# Substitutions in a nanobody against glycoside hydrolase family 1

Target, glycoside hydrolase family 1: MIYQQQARFPDDFLWGASTSAYQVEGAWDEDGKGPSVVDMLSHPPGTADFRIASDHYHRMEEDVALMAQMGLKAYRFSVAWSRVIPDGDGPVNPGGLAFYRRLIDALTSYGITPIVTLYHFDLPWALELKGGWLNRKTAEAFVRYARLLFSEFADKVPLWLTINEQNTMILHPGAI

Starting nanobody (numbered sequentially, not by an antibody scheme): EVQLVESGGGLVQAGGSLRLSCVASGITISNRVLAWYRQPPGNERDWVATIYNTKLYYADSVKGRFTVSRDNAKNTLYLQMNSLEPEDTATYYCWDYNRRIWGQGTLVTVSS

Predicted starting complex, target first:
């Protein structure tokens, strides 16, 4: 097998990776996090339980350092809504905001561009019990959640996506 | 086979009352998240009420007028609807969150 040196990418090309909160974070009930539908769903026997996942929540700085060693220029991740707003609406969890502040600061310290997905199908359990997306109040709560994230992180997060695996709408910090 | 079968719908005058039933088969309703939804003619399905263990949740539009309950011995979910308004006209569905199944629906028509 013969390997050739790859062509140099343009300097403005973004090498990146993508994850979702429920697939990697673990720590499903720690530091004030509320449950999500993913945390509360029954799993078929022999399938993975996302409550621990790869434990990125506790290994975040180590994981970001590895991303930097790999030469990644961008990292797309989702925010766990119920980590930040445990009931989906109402009081904010400072512990949840602190985690994402540390993650974003770590990424930017290595020159890795954070790309934030607002929602990746991990609806807060309290909202699901009140009809989920078939209750108009859930959409109102989502708007308040999105505004909170923009308020906290817009000066460090240049790119936002509303929902993973859909036609992506890239939101600028001033668009809400 | 898992089935949810709603009944008790019909025509009622504004201010009246109805009780809807949802009989489950193939599952036991105790300790489940069960809900009532409704679909007004030509509109999307809306949430009405949820029961989970001893906790009861209601949409604002029905609070104080509707009561969700269950009878584990009869394996039946109920929706008691009082002080009905024309805006309550809809097909009412029961929903089992655990199995993600709907019943067939029962039509409620509230005349003014």
């Amino acid at each position: 097998m013969i390997y050739q040196q790859q062509a140099r990418f343009p300097d403005d090309f973004l090498w990146g990776a993508s994850t979702s909160a429920y697939q990697v974070e673990g720590a499903w009930d720690e530091d004030g996090k509320g449950p999500s539908v993913v945390d509360m769903l029954s799993h078929p026997p022999g399938t993975a339980d996302f409550r621990i996942a790869s434990d990125h929540y506790h290994r975040m700085e180590e994981d970001v350092a590895l991303m930097a060693q790999m030469g990644l220029k961008a990292y797309r991740f989702s925010v766990a809504w119920s980590r930040v707003i445990p009931d989906g609406d109402g009081p904010v969890n400072p512990g949840g905001l602190a985690f994402y502040r540390r993650l974003i600061d770590a990424l930017t310290s290595y020159g890795i561009t954070p790309i934030v997905t607002l929602y990746h199908f991990d609806l807060p359990w309290a909202l699901e019990l009140k009809g989920g997306w078939l209750n108009r109040k859930t959409a109102e709560a989502f708007v308040r959640y999105a505004r909170l994230l923009f308020s906290e992180f817009a000066d460090k997060v240049p790119l936002w996506l509303t929902i993973n695996e859909q036609n992506t709408m890239i939101l600028h910090p001033g668009a809400i | 086979e898992v089935q949810l079968v709603e009944s008790g719908g019909g025509l009622v005058q504004a201010g009246g009352s109805l009780r809807l039933s949802c009989v489950a088969s193939g599952i036991t309703i105790s300790n489940r998240v069960l809900a009532w939804y409704r679909q007004p003619p030509g509109n999307e399905r809306d949430w009405v009420a949820t029961i989970y263990n001893t906790k009861l949740y209601y949409a604002d539009s029905v609070k104080g007028r509707f009561t969700v309950s269950r009878d584990n011995a009869k394996n039946t979910l109920y929706l008691q609807m009082n002080s009905l308004e024309p805006e309550d006209t809809a097909t009412y569905y029961c929903w089992d969150y655990n199995r993600r199944i709907w019943g067939q629906g029962t039509l409620v028509t509230v005349s003014s």

Every structure and binding outcome here was computed, not measured.

## Round 1: Tyr52Ala + Tyr57Asn

Both CDR2 tyrosines lay against target Leu129, and Tyr57 also met target Lys130. Predicted binding was weaker than for the starting design, which remained the reference. No reliable pose emerged, perhaps because the smaller side chains left the leucine uncovered.

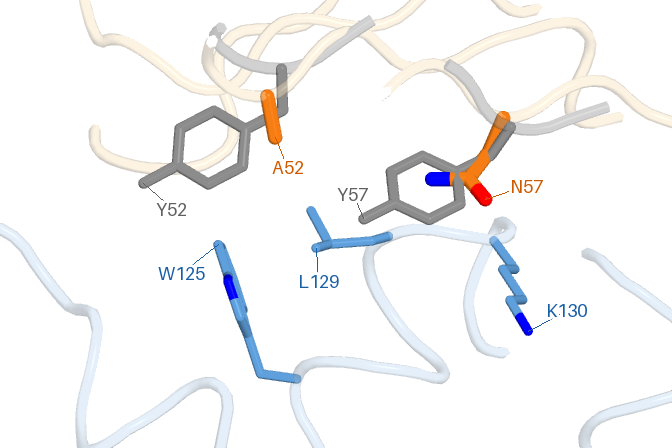
Tyr52Ala + Tyr57Asn near target Trp125, Leu129 and Lys130, with old side chains gray, new ones orange and target residues blue. These views use one predicted model apiece and draw its polar contacts as dashes; the text follows the consensus of the predictions, so the two can differ.

## Round 2: Lys55Ser + Tyr97Phe

Lys55 in CDR2 had no lasting target contact, while Tyr97 in CDR3 touched target Leu41, Trp125 and Glu128. Computed binding went up, and this variant became the reference. Phe97 kept those partners and added target Val37, whereas Ser55 stayed uninvolved. Dropping the hydroxyl probably suited this largely nonpolar patch, though neither substitution was tested alone.

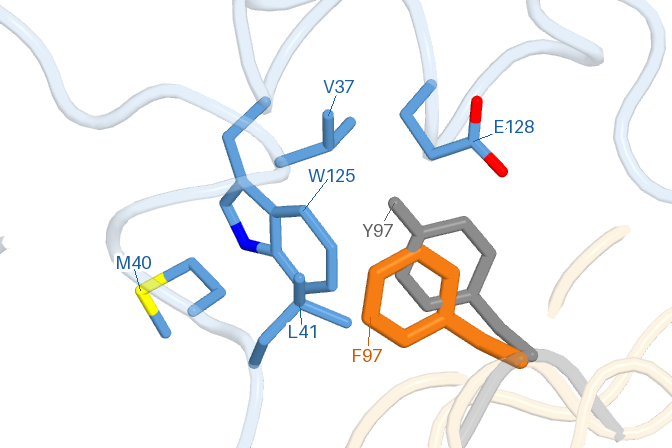
Tyr97Phe near target Val37, Leu41, Trp125 and Glu128, with the old binder laid onto the new pose.

## Round 3: Tyr52Val + Arg100Ala

Tyr52 now rested on target Trp125 and Leu129, and Arg100 in CDR3 grazed target Leu41. The variant was expected to be a much weaker binder. Val52 reached only Leu129, Ala100 made no steady contact, and Phe97 lost target Val37. Valine may have been too short to span the tyrosine's footprint.

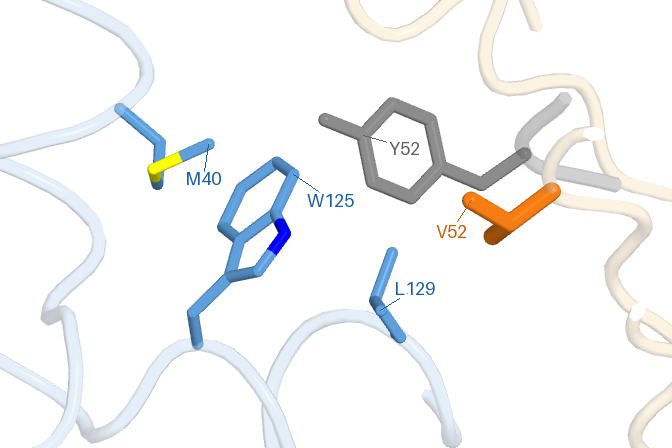
Tyr52Val near target Met40, Trp125 and Leu129.

## Round 4: Val33Met + Thr50Tyr

Val33 in CDR1 touched target Trp125 and Leu129. Thr50 in CDR2 packed against that leucine and hydrogen-bonded to its backbone. Computed binding fell sharply, and the nanobody could not be placed with confidence. A bulky tyrosine plausibly could not reproduce threonine's close approach.

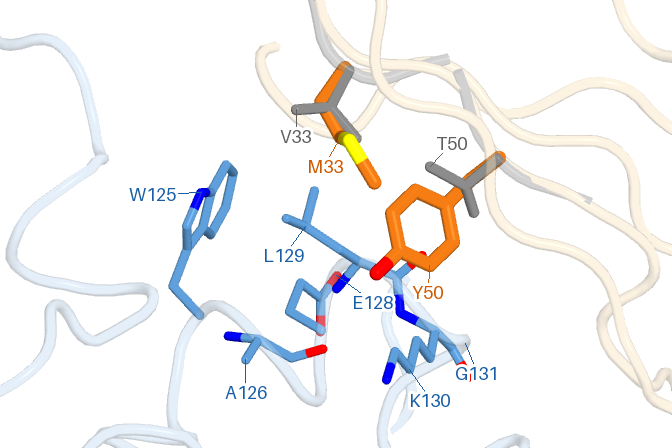
Val33Met + Thr50Tyr laid onto the reference pose, near target Trp125, Glu128 and Leu129.

## Round 5: Thr50Asp + Trp95Val

Thr50 held the backbone of target Leu129, while Trp95 in CDR3 leaned on target Pro173. Predicted binding was far weaker, with no dependable pose. Aspartate's charge may have been costly to bury, and shrinking Trp95 could also have unsettled CDR3.

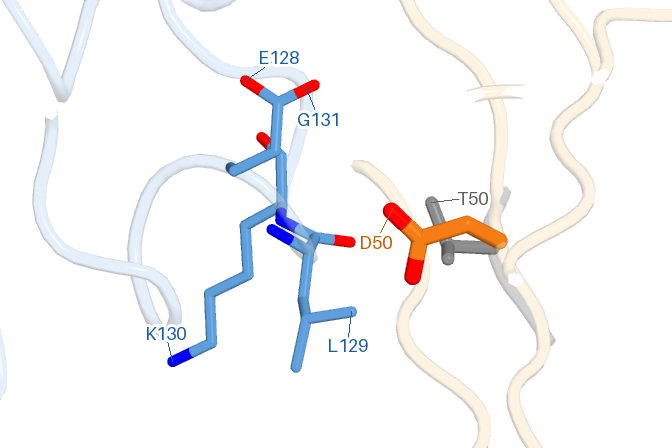
Thr50Asp laid onto the reference pose, near target Leu129, Lys130 and Gly131.

## Round 6: Thr50Asn + Tyr52Ile

Both original residues touched target Leu129, with Tyr52 extending to target Trp125. A much weaker binder was expected, and its placement was uncertain. Asparagine can form hydrogen bonds but perhaps lacked threonine's compact fit, while isoleucine offered no flat ring.

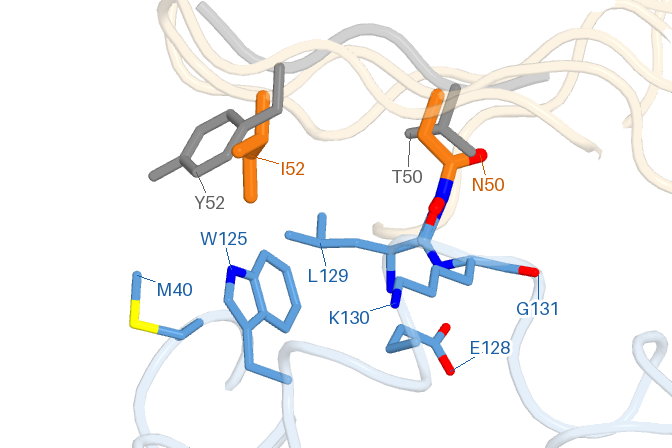
Thr50Asn + Tyr52Ile near target Trp125, Leu129 and Lys130.

## Round 7: Tyr52Gly + Phe97Ile

These rings shared target Trp125, with Tyr52 also touching target Leu129 and Phe97 touching target Val37, Leu41 and Glu128. Computed binding went down. Gly52 lost contact, Ile97 kept only Trp125 and Glu128, and binder Val33 slipped off Trp125. A new salt bridge from binder Arg100 to target Glu128 apparently could not offset the lost packing.

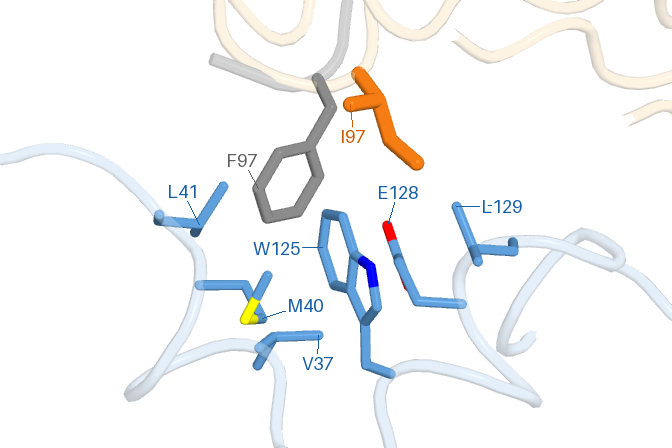
Phe97Ile near target Val37, Leu41, Trp125 and Glu128.

## Round 8: Phe97Gly + Arg100Thr

Phe97 covered target Val37, Leu41, Trp125 and Glu128, whereas Arg100 only brushed Leu41. Predicted binding was weaker. Neither replacement held a steady contact, and removal of the ring seemed the likelier cause.

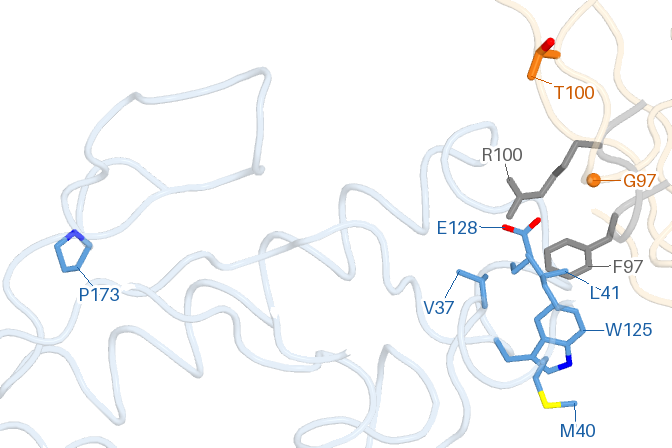
Phe97Gly + Arg100Thr near target Val37, Leu41, Trp125 and Glu128.

## Round 9: Val33Phe + Arg99Ser

Val33 sat against target Trp125 and Leu129, and Arg99 in CDR3 had no consistent partner. This variant was expected to be a stronger binder and replaced the reference, retaining Ser55 and Phe97. Phe33 kept valine's contacts and also reached target Glu128, while Ser99 remained unengaged. The larger nonpolar ring probably covered this helix more fully, although a contribution from Arg99Ser could not be excluded.

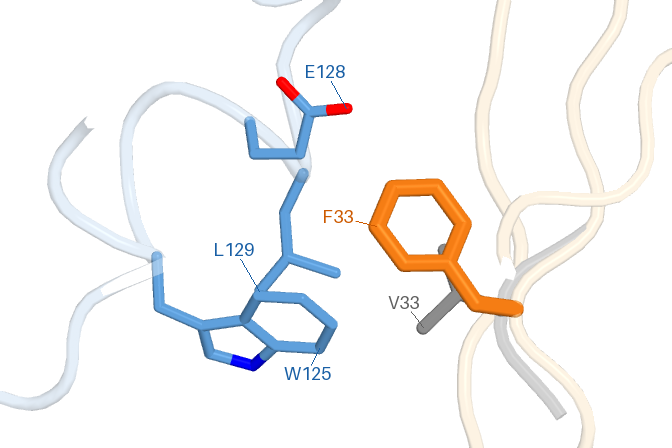
Val33Phe near target Trp125, Glu128 and Leu129.

## Round 10: Phe33Arg + Asn98Gly

Phe33 lay across target Trp125, Glu128 and Leu129, while Asn98 in CDR3 skimmed target Ser42. Computed binding dropped steeply, leaving no credible pose. Despite the nearby glutamate, arginine may have suited the hydrophobic neighbors poorly, and glycine may have loosened the loop.

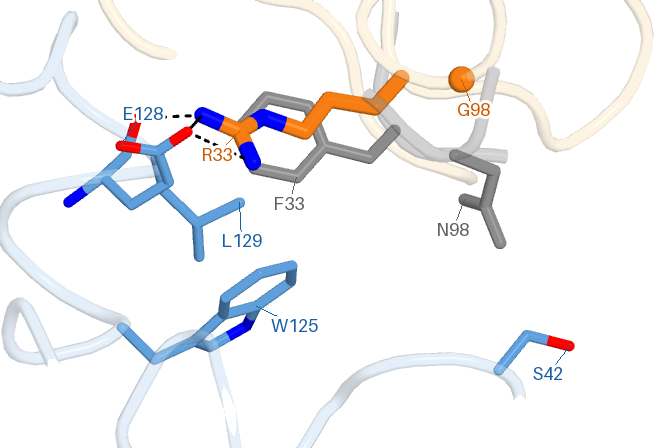
Phe33Arg + Asn98Gly near target Ser42, Trp125, Glu128 and Leu129.

## Round 11: Phe33Tyr + Trp95Tyr

In the reference, Phe33 met target Trp125, Glu128 and Leu129, and Trp95 lightly touched Glu128. Predicted binding was much weaker. Tyr33 hydrogen-bonded to Trp125 and still packed on it and Leu129, but lost Glu128, and Tyr95 had no steady partner. Binder Tyr52 came away from both Trp125 and Leu129, while Phe97 traded target Val37 for Leu129. Either substitution might have displaced these neighboring rings.

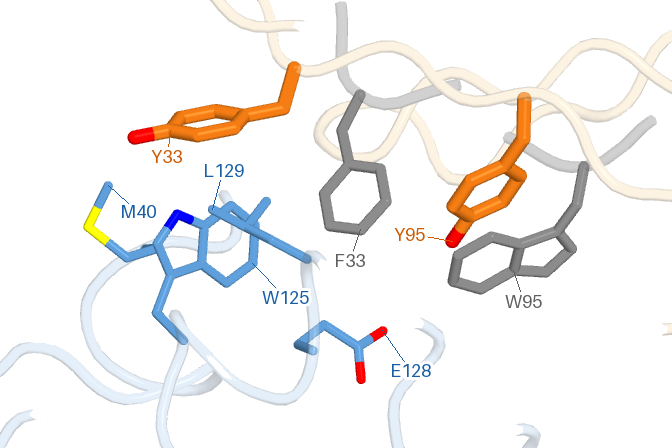
Phe33Tyr + Trp95Tyr near target Trp125, Glu128 and Leu129.

## Round 12: Tyr52Asn + Tyr57Thr

The tyrosines shared target Leu129, with Tyr52 also on target Trp125 and Tyr57 on target Lys130. The variant was expected to be a far weaker binder and yielded no trustworthy pose. As in round 1, small side chains probably could not replace the broad aromatic surfaces.

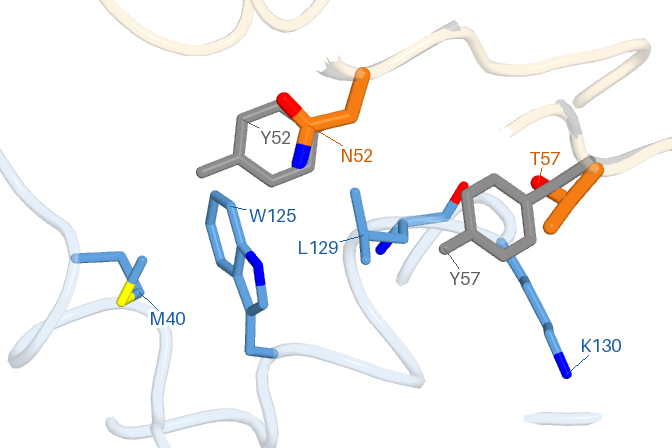
Tyr52Asn + Tyr57Thr laid onto the reference pose, near target Trp125, Leu129 and Lys130.

## Round 13: Phe33Asp + Phe97His

Both phenylalanines touched target Trp125 and Glu128, with Phe33 extending to target Leu129 and Phe97 to target Val37 and Leu41. Computed binding went down markedly. Asp33 merely grazed Trp125, and His97 kept only Glu128, hydrogen-bonding to its backbone. The backbone hydrogen bond between binder Trp47 and target Leu134 also vanished. Polar groups seemed poor substitutes for hydrophobic packing here.

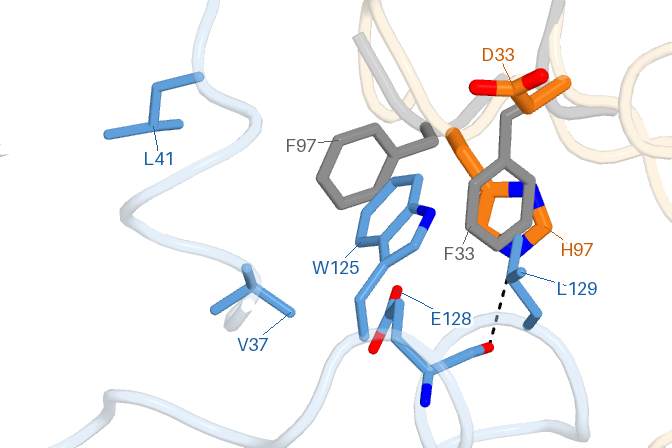
Phe33Asp + Phe97His near target Leu41, Trp125, Glu128 and Leu129.

## Round 14: Tyr57Trp + Phe97Leu

Tyr57 contacted target Leu129 and Lys130, and Phe97 spanned target Val37, Leu41, Trp125 and Glu128. Predicted binding was far weaker. Each replacement touched only Leu129. On the binder, Phe33 lost target Glu128, Tyr52 lost target Trp125, and Trp47 lost its backbone bond to target Leu134. Shape therefore appeared to matter as well as hydrophobicity.

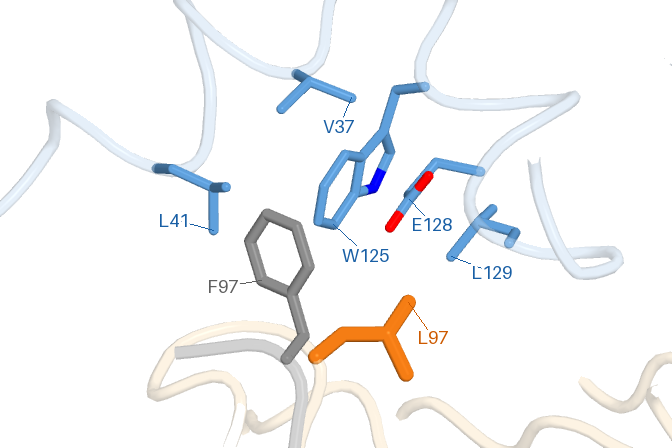
Phe97Leu near target Val37, Leu41, Trp125, Glu128 and Leu129.

## Round 15: Thr50Tyr + Tyr57Gly

Thr50 hydrogen-bonded to the backbone of target Leu129, and Tyr57 lay over that residue and target Lys130. Computed binding went down heavily, with no well-defined pose. Crowding at binder position 50 and lost packing at 57 were both plausible causes.

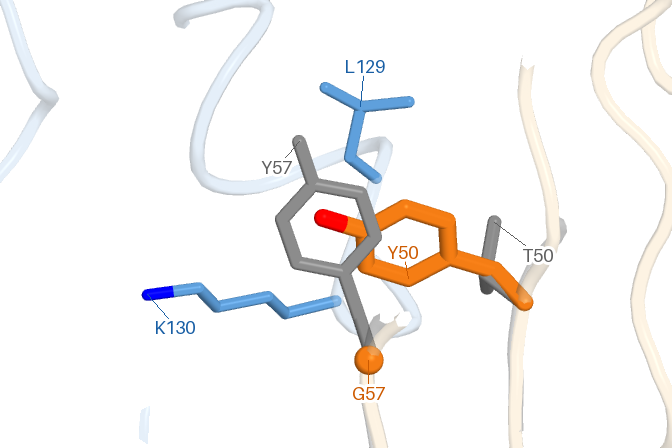
Thr50Tyr + Tyr57Gly laid onto the reference pose, near target Leu129 and Lys130.

## What this target wants from a binder

The best design came from round 9 and carried Val33Phe + Lys55Ser + Tyr97Phe + Arg99Ser. It was expected to be a much stronger binder than the start, with moderate confidence in its modelled interface.

Final nanobody: EVQLVESGGGLVQAGGSLRLSCVASGITISNRFLAWYRQPPGNERDWVATIYNTSLYYADSVKGRFTVSRDNAKNTLYLQMNSLEPEDTATYYCWDFNSRIWGQGTLVTVSS

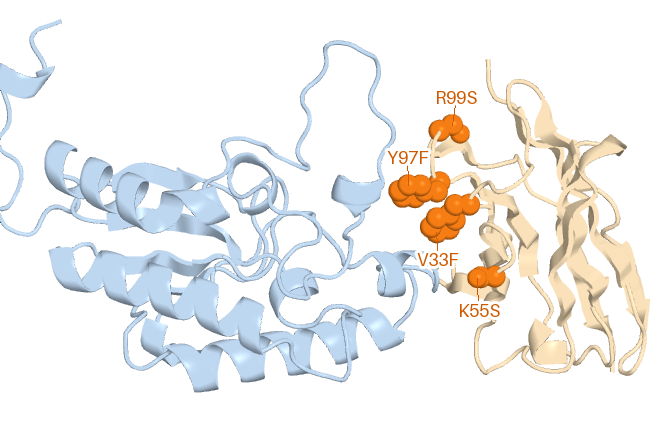
The final complex, with the target pale blue, the binder pale orange and side chains that differ from the start as orange spheres.

The predictions favored aromatic coverage of the target helix bearing Trp125, Glu128 and Leu129. That meant phenylalanine at binder positions 33 and 97, the latter also reaching target Val37 and Leu41, and tyrosine at 52 and 57. They also favored compact Thr50, with its hydroxyl bonded to the backbone of target Leu129.

The binder's framework supplied the rest, though it was never varied. Tyr37 and Trp102 packed on target Leu134, Trp47 formed a backbone hydrogen bond with that leucine, and Asp60 made a salt bridge with target Lys137.

Because substitutions came in pairs, their individual effects remained inferences. With that caveat, the predictions argued against replacing Thr50 or Trp95, shrinking the contacting rings, or putting polar or charged groups at binder positions 33 and 97. New hydrogen bonds and salt bridges did not rescue predicted binding when packing was lost.